Sequence changes in a nanobody directed at an N-acetyltransferase

A phenylalanine in a surface loop, with a histidine and a proline just before it, marks the site considered here on an N-acetyltransferase from Pseudomonadota. Charged residues surround this loop. The binder is a nanobody, numbered sequentially along its chain rather than by an antibody scheme. All structures and outcomes come from computational prediction of the interface, and none is measured.

Target sequence: MQANRITLSAYDRDDVVATISIGLDSRSGLFVDALFSEELKSMRGPNRRVCEFTRLAIDEALRSKPVIAALFHTAYIHAHRIRGCTDLVVEVNPRHVKFYERMLGFHPFGSVREDPRVQAPATLLHLDLRHAEAQIAKYGGNLEHAARIRSLYPFFFSPREESGIELRLRAFD

Starting nanobody: QVQLQESGGGLVQAGGSLRLSCAASGNINLSDTAGWYRQAPGKEREFVAAIISSGITVYADSVKGRFTISRDNAKNTVYLQMNSLKPEDTAVYYCASRGPEYWGQGTQVTVSS

In silico complex, binder last:
């Protein structure tokens, strides 16, 4: 049950400066099911392993493309490369949609809905993790492309760095 | 140059049908995730439909059962078949692809009562 959720934190010295949580789909479902269960039903087909990222928080003073990229890439390694997830979803306020689309390649997956828990609109976004894999292979660690590509992927770890991180994460898992 | 081109809009009476097309050129690949959006005058742009790389489709609640998104990968083209049109469907319809802000210029759909 609780083994299906992991929280990653980034530190500057002793301070937590960024967090992200990974939820793996299970019989208990995902947090996004509370508002988007119909959309997730269509995604849960054969050979699909859905995960969600939640609780992304980054200290405003340290919010930068490299920090966001490192946190997202580390969560991606766990969800996709280690746990074999195929589809990633996030639930965000519509004001953040352009960031996720432009920077990471997410796409809306359903209508905007009102979330009664916080009295604010929410939308579900989807990313095929093979897209992220291809972007990392092409651009990861290659800052020559950073200004031209206009995404976070040039700030991601290189494929060689990714492999090293994966090996370390598997050793502790 | 224009990398996404929507077409097929027009004036139609309520209950009628239209088929929108979105053709991509250059480096835009519609065999990935692609979608349709619409914007009525004075309103925010809203999601209509998407097709993801696996071929799974999703629709806005307001269009389910009336609209169908499809894709022809050989032509790098995405379609929106719109049936049982309502005056509320009046909007400029936009095609979008994943990646850096690739939007077309839009095609006007006007549904008269």
């Amino acid at each position: 049950m609780q083994a299906n959720r992991i929280t990653l934190s980034a530190y500057d010295r002793d301070d937590v400066v960024a967090t992200i949580s990974i939820g793996l789909d299970s019989r208990s479902g995902l947090f996004v099911d509370a508002l988007f269960s119909e959309e997730l039903k269509s995604m849960r087909g054969p050979n699909r392993r859905v995960c969600e990222f939640t609780r992304l928080a980054i200290d405003e003073a340290l919010r930068s493309k490299p920090v966001i990229a490192a946190l997202f890439h580390t969560a991606y390694i766990h969800a996709h490369r280690i746990r074999g997830c195929t589809d990633l979803v996030v639930e965000v306020n519509p004001r953040h949609v352009k960031f996720y689309e432009r920077m990471l390649g997410f796409h809306p997956f359903g209508s905007v809905r009102e979330d009664p828990r916080v009295q604010a609109p929410a939308t579900l976004l989807h990313l095929d993790l093979r897209h992220a894999e291809a972007q990392i292979a092409k651009y990861g660690g290659n800052l020559e492309h950073a200004a031209r590509i206009r995404s976070l992927y040039p700030f991601f770890f290189s494929p060689r760095e990714e492999s090293g991180i994966e090996l370390r994460l598997r050793a502790f898992d | 140059q224009v990398q996404l081109q929507e077409s097929g809009g027009g004036l139609v009476q309520a209950g009628g049908s239209l088929r929108l097309s979105c053709a991509a050129s250059g480096n835009i690949n519609l065999s990935d995730t692609a979608g349709w959006y619409r914007q009525a005058p004075g309103k925010e742009r809203e999601f209509v439909a998407a097709i993801i790389s696996s071929g799974i489709t999703v629709y806005a609640d307001s269009v389910k059962g009336r609209f169908t998104i499809s894709r022809d990968n050989a032509k790098n083209t995405v379609y929106l078949q719109m049936n049982s049109l309502k005056p509320e469907d009046t909007a400029v319809y936009y095609c979008a692809s994943r990646g850096p802000e690739y939007w077309g210029q839009g095609t006007q759909v006007t549904v008269s009562s």

Each variant is compared with the parent sequence, the best design up to that point.

1. The first swap is R to F at position 98, in CDR3. The arginine hydrogen-bonds to the backbone of target G105 and lies against H131. The variant is predicted to bind far worse and has no reliable pose. Losing a polar anchor may be costly in this parent.

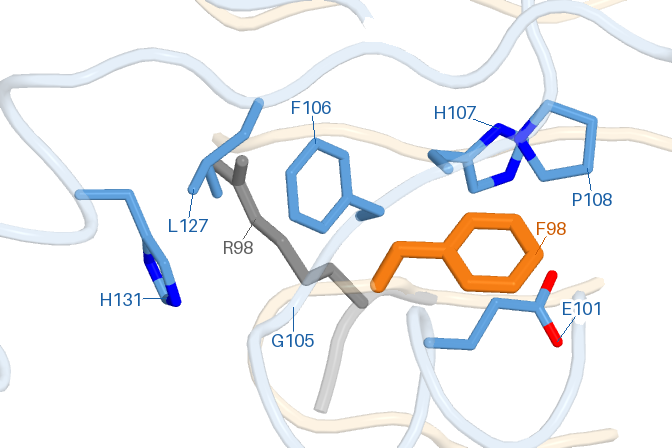
R to F at position 98, overlaid on the parent's pose near G105, H107 and H131, with the old side chain gray, the new one orange and target residues blue. In every panel, a dashed line is a polar contact in that particular model; the text counts only contacts that most of the models share.

2. This variant combines G to P at position 35, in CDR1, with I to E at position 52, in CDR2. The glycine grazes target H107, while the isoleucine rests on F109 and H126. The modelled interface deteriorates sharply, leaving the placement uncertain. Either a constrained backbone or a charge against aromatic rings could be responsible.

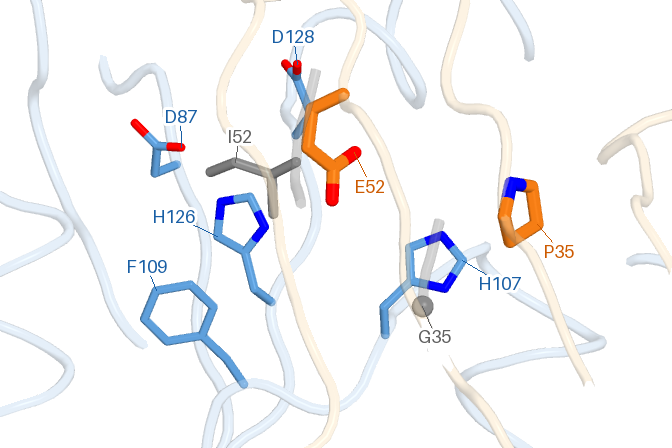
G to P at position 35 and I to E at position 52, with target H107, F109 and H126.

3. A swap of R to K at position 98 replaces the side chain that meets target G105 and H131. It ranks far lower, and no dependable pose emerges. Positive charge alone is evidently insufficient, perhaps because lysine lacks arginine's broad, flat end.

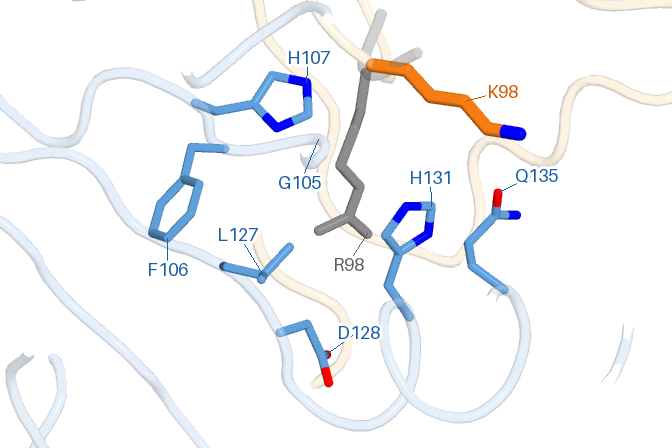
R to K at position 98, near target G105 and H131.

4. Two CDR2 swaps come together, I to D at position 52 and S to E at position 54. The isoleucine covers target F109 and H126, and the serine only brushes R48. Predicted affinity is much lower, with no settled pose. An acid on the aromatic patch is a plausible cause, although the swaps cannot be separated.

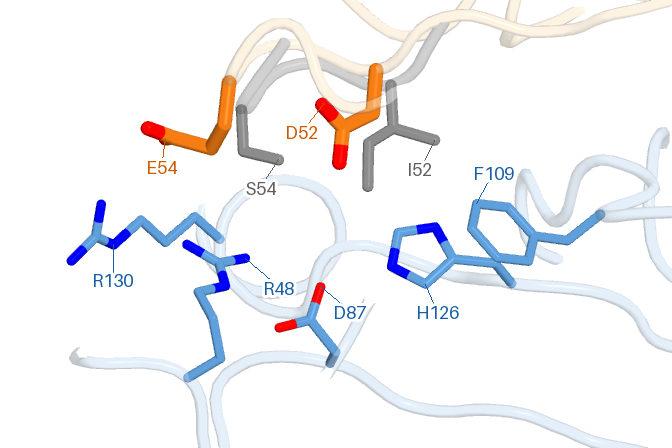
I to D at position 52 and S to E at position 54, overlaid on the parent's pose near target R48, F109 and H126.

5. With S to N at position 53, CDR2 exchanges a serine that hydrogen-bonds to target D128. This is predicted to impair binding, and the nanobody cannot be placed reliably. The longer amide may fit less well than a compact hydroxyl.

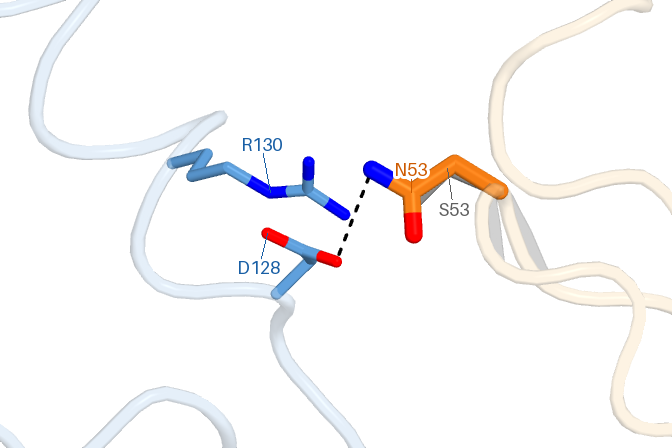
S to N at position 53, beside target D128 and R130.

6. The swap V to A at position 58 shortens a CDR2 side chain lying on target F109. The modelled interface improves, and the variant becomes the parent sequence. Alanine still touches F109, and framework F47 of the binder now reaches that ring too, although binder R98 loses its bond to G105. The smaller residue probably lets the surfaces settle closer.

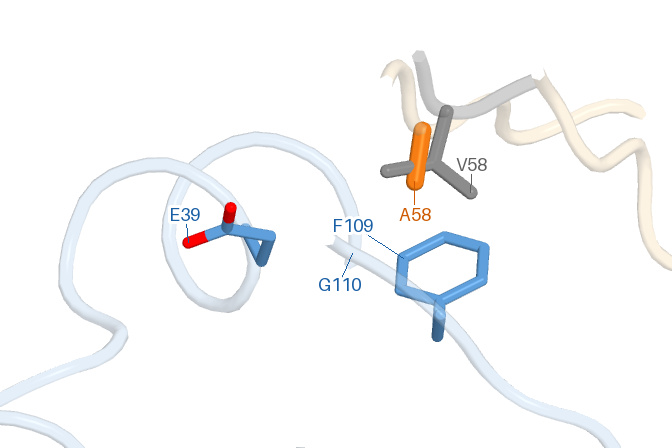
V to A at position 58, with target E39, F109 and G110.

7. In CDR1, D to N at position 32 neutralizes a residue that only skims target H131. The variant is predicted to bind much worse. Asparagine makes the same faint contact, while binder F47 gains target H107 and binder R98 gains target E101. These contacts do not explain the loss, though the negative charge may matter near target R130.

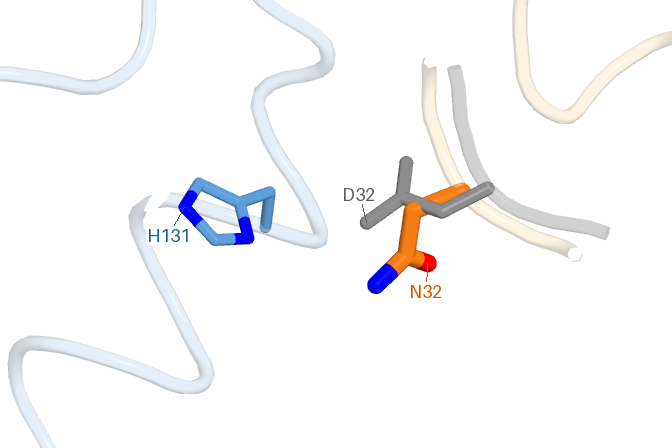
D to N at position 32, beside target H131.

8. Here A to V at position 50 accompanies I to Y at position 56, both in CDR2. The alanine lightly touches target H107, P108 and F109, and the isoleucine lies on S42 and M43. Predicted affinity is essentially unchanged, so the parent stays. Valine presses on H107 and F109, and tyrosine keeps the isoleucine's partners. The added bulk seems tolerated without net benefit.

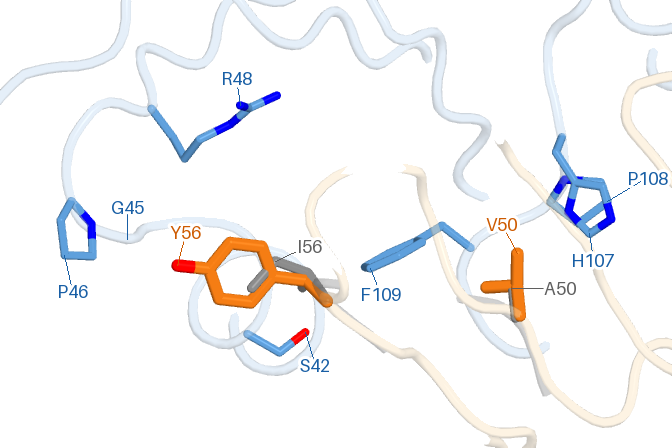
A to V at position 50 and I to Y at position 56, with target S42, H107, P108 and F109.

9. This variant pairs A to I at position 58 with E to Y at position 101, in CDR3. The alanine contacts target F109, whereas the glutamate has no consistent partner. It ranks far lower and yields no trustworthy pose. Crowding at F109 would agree with variant 6, but the tyrosine may also contribute.

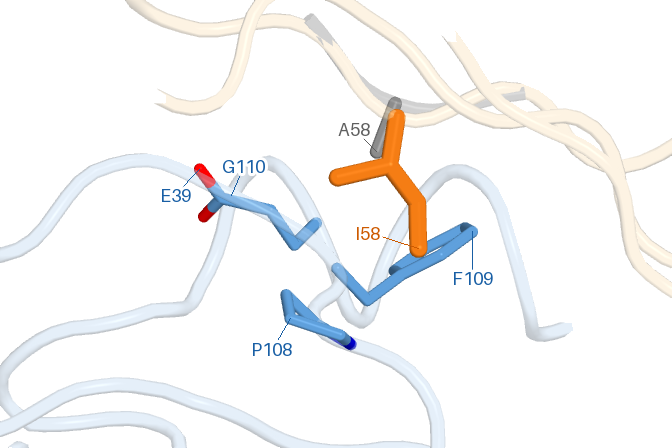
A to I at position 58, overlaid on the parent's pose near target F109 and G110.

10. The swaps are A to S at position 34, in CDR1, and S to H at position 53. The alanine grazes target H107, and the serine bonds to D128. The modelled interface deteriorates. The new serine remains peripheral, while histidine leaves D128 to lie against R130 and hydrogen-bond with it. That exchange may be a poor one, though neither swap is isolated.

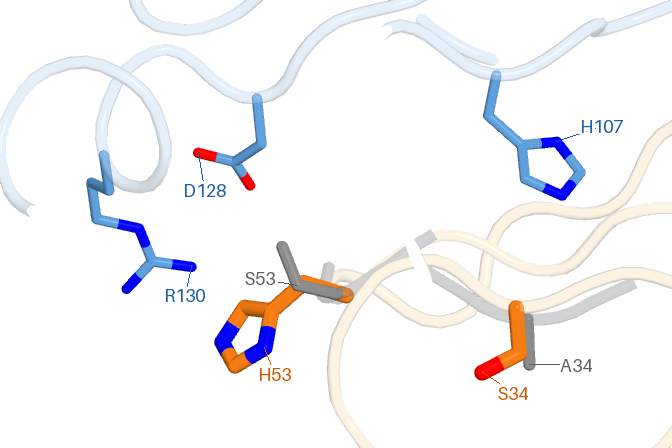
A to S at position 34 and S to H at position 53, with target H107, D128 and R130.

11. Adjacent serines change, S to T at position 53 and S to D at position 54. The first bonds to target D128, and the second brushes R48. The pair is predicted to improve binding greatly and is carried forward. Threonine hydrogen-bonds to R48, aspartate forms a salt bridge with it, and binder I56 now leans on it as well. Engaging this arginine with complementary chemistry probably explains the joint gain.

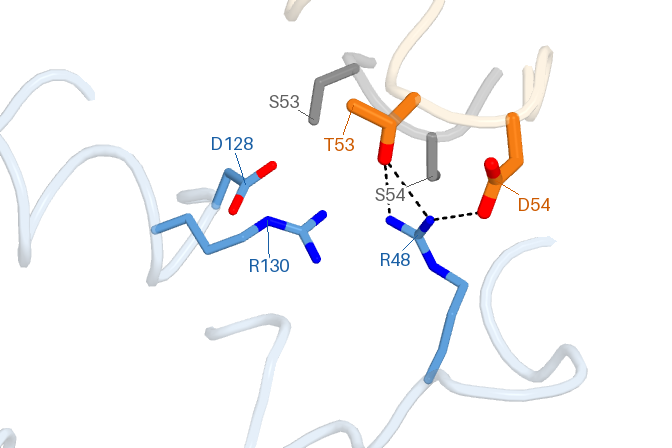
S to T at position 53 and S to D at position 54, with target R48, D128 and R130.

12. Leucine enters twice, as I to L at position 56 and E to L at position 101. The isoleucine spans target S42, M43 and R48, and the glutamate just reaches R102. Predicted affinity is far lower. Binder L56 keeps M43 and R48 but loses S42, binder L101 grazes target E101, and binder T53 adds a backbone hydrogen bond with R48. Altered branching or lost charge could account for the decline.

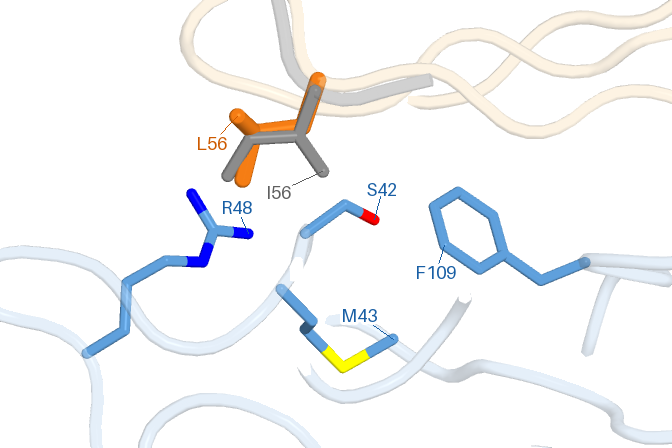
I to L at position 56, with target S42, M43 and R48.

13. Two side chains are trimmed, by T to S at position 33, in CDR1, and I to V at position 52. The threonine rests on target H107, and the isoleucine on F109 and H126. The variant ranks much lower. Valine retains both partners and binder T53 gains a backbone bond with R48, but serine has no lasting contact. Thinner coverage of the target's rings is a likely cause.

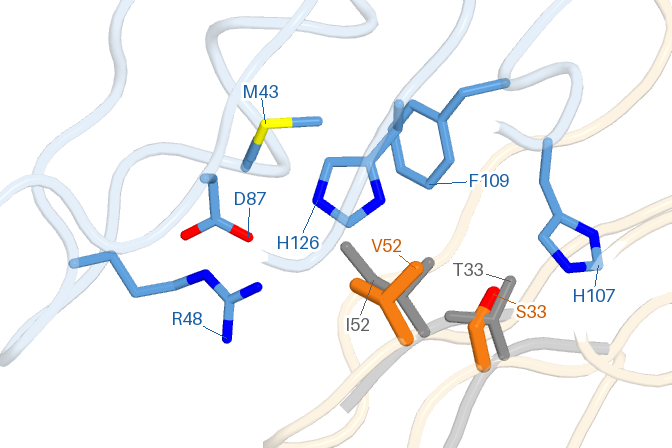
T to S at position 33 and I to V at position 52, with target H107, F109 and H126.

14. The swap T to N at position 53 joins A to V at position 58. The threonine bonds to target R48, and the alanine touches F109. Together they are predicted to impair binding severely. Asparagine bonds to both R48 and D128, and valine meets F109, but binder A50 loses F109 and binder I56 loses M43. The larger residues may hold CDR2 away from the surface.

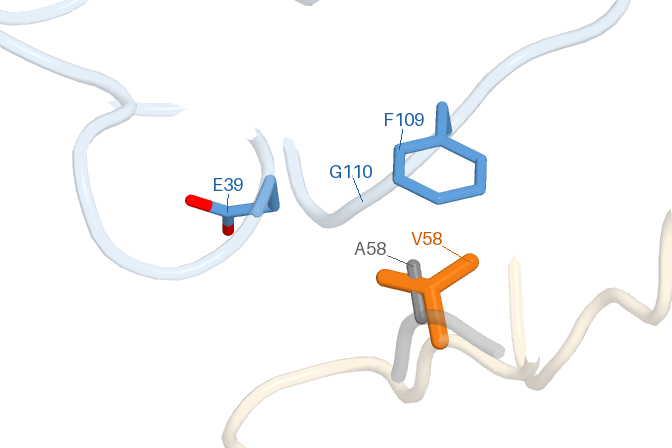
A to V at position 58, with target E39, F109 and G110.

15. This variant carries I to T at position 52 and R to E at position 98. The isoleucine sits on target F109 and H126, while the arginine contacts G105 and now hydrogen-bonds to H131. It is predicted to bind far worse, and its pose is unresolved. Reduced nonpolar contact and a reversed charge near target E101 are both possible causes.

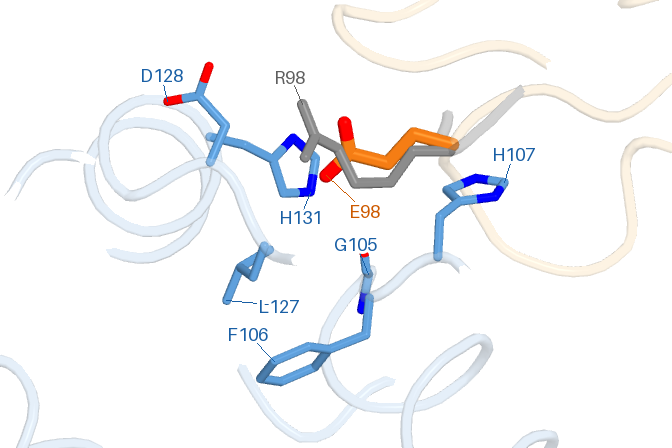
R to E at position 98, overlaid on the parent's pose near target G105, H107 and H131.

16. Here D to S at position 54 comes with A to N at position 58. The aspartate pairs with target R48, and the alanine lies on F109. The modelled interface deteriorates greatly. Asparagine contacts F109 and bonds to its backbone, but serine hardly reaches R48. Binder T53 switches to D128, and binder I56 also loses R48. The new hydrogen bonds apparently cannot offset release of the arginine.

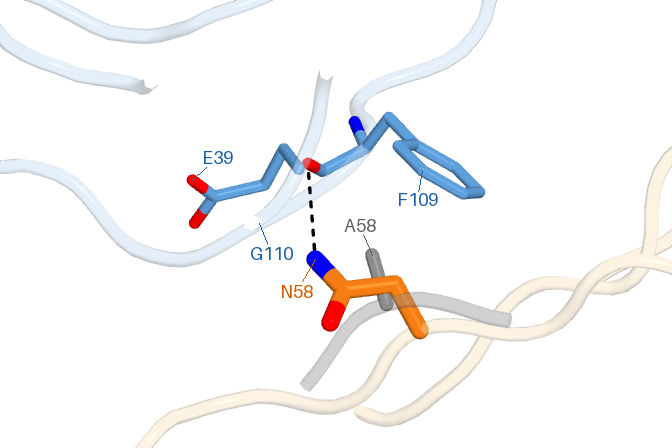
A to N at position 58, with target E39, F109 and G110.

17. The swaps are T to N at position 33 and R to F at position 98. The threonine touches target H107, and the arginine contacts G105 and bonds to H131. The variant ranks higher and becomes the parent sequence. Asparagine keeps H107, while phenylalanine lies against target E101, H107 and P108. The backbone of binder G99 bonds to H131, although binder Y37 loses its bond to H107 and the two chains' E101 residues draw close. Since the same phenylalanine ranked far lower in variant 1, its value probably depends on N33 or the revised CDR2.

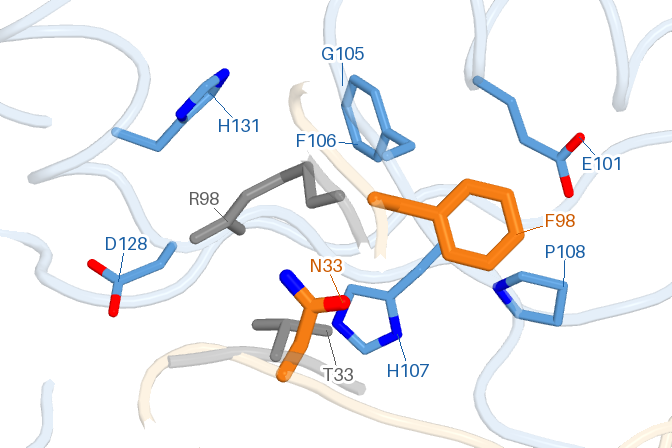
T to N at position 33 and R to F at position 98, with target E101, H107, P108 and H131.

Variant 17 is the best design overall. It carries N33, T53, D54, A58 and F98, has a confidently modelled interface, and is predicted to bind far better than the starting nanobody.

Final sequence: QVQLQESGGGLVQAGGSLRLSCAASGNINLSDNAGWYRQAPGKEREFVAAIITDGITAYADSVKGRFTISRDNAKNTVYLQMNSLKPEDTAVYYCASFGPEYWGQGTQVTVSS

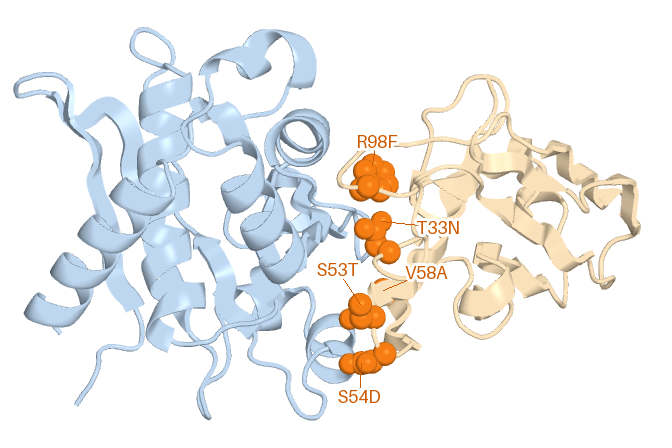
The final complex, with the target pale blue, the binder pale orange and side chains that differ from the start as orange spheres.

The predictions favor close, mostly nonpolar coverage of the target loop from H107 to G110. Binder Y37, F47, A50 and I52 supply it, with a small alanine at position 58 against target F109 and with I56 reaching S42 and M43. Position 33 appears to need enough length to touch H107. Phenylalanine at position 98 is favored only alongside the other retained swaps.

Around this core, the predictions favor complementary polar groups: binder T53 and D54 at target R48, binder D32 at target R130, and the unchanged framework residues D61 and K64 at target R113 and E38, respectively. They disfavor neutralizing D32, placing lysine at position 98, and using asparagine at position 53. Variants that enlarge position 58, make position 52 smaller or polar, remove D54 or replace binder E101 also rank lower, though much of that evidence comes from paired swaps.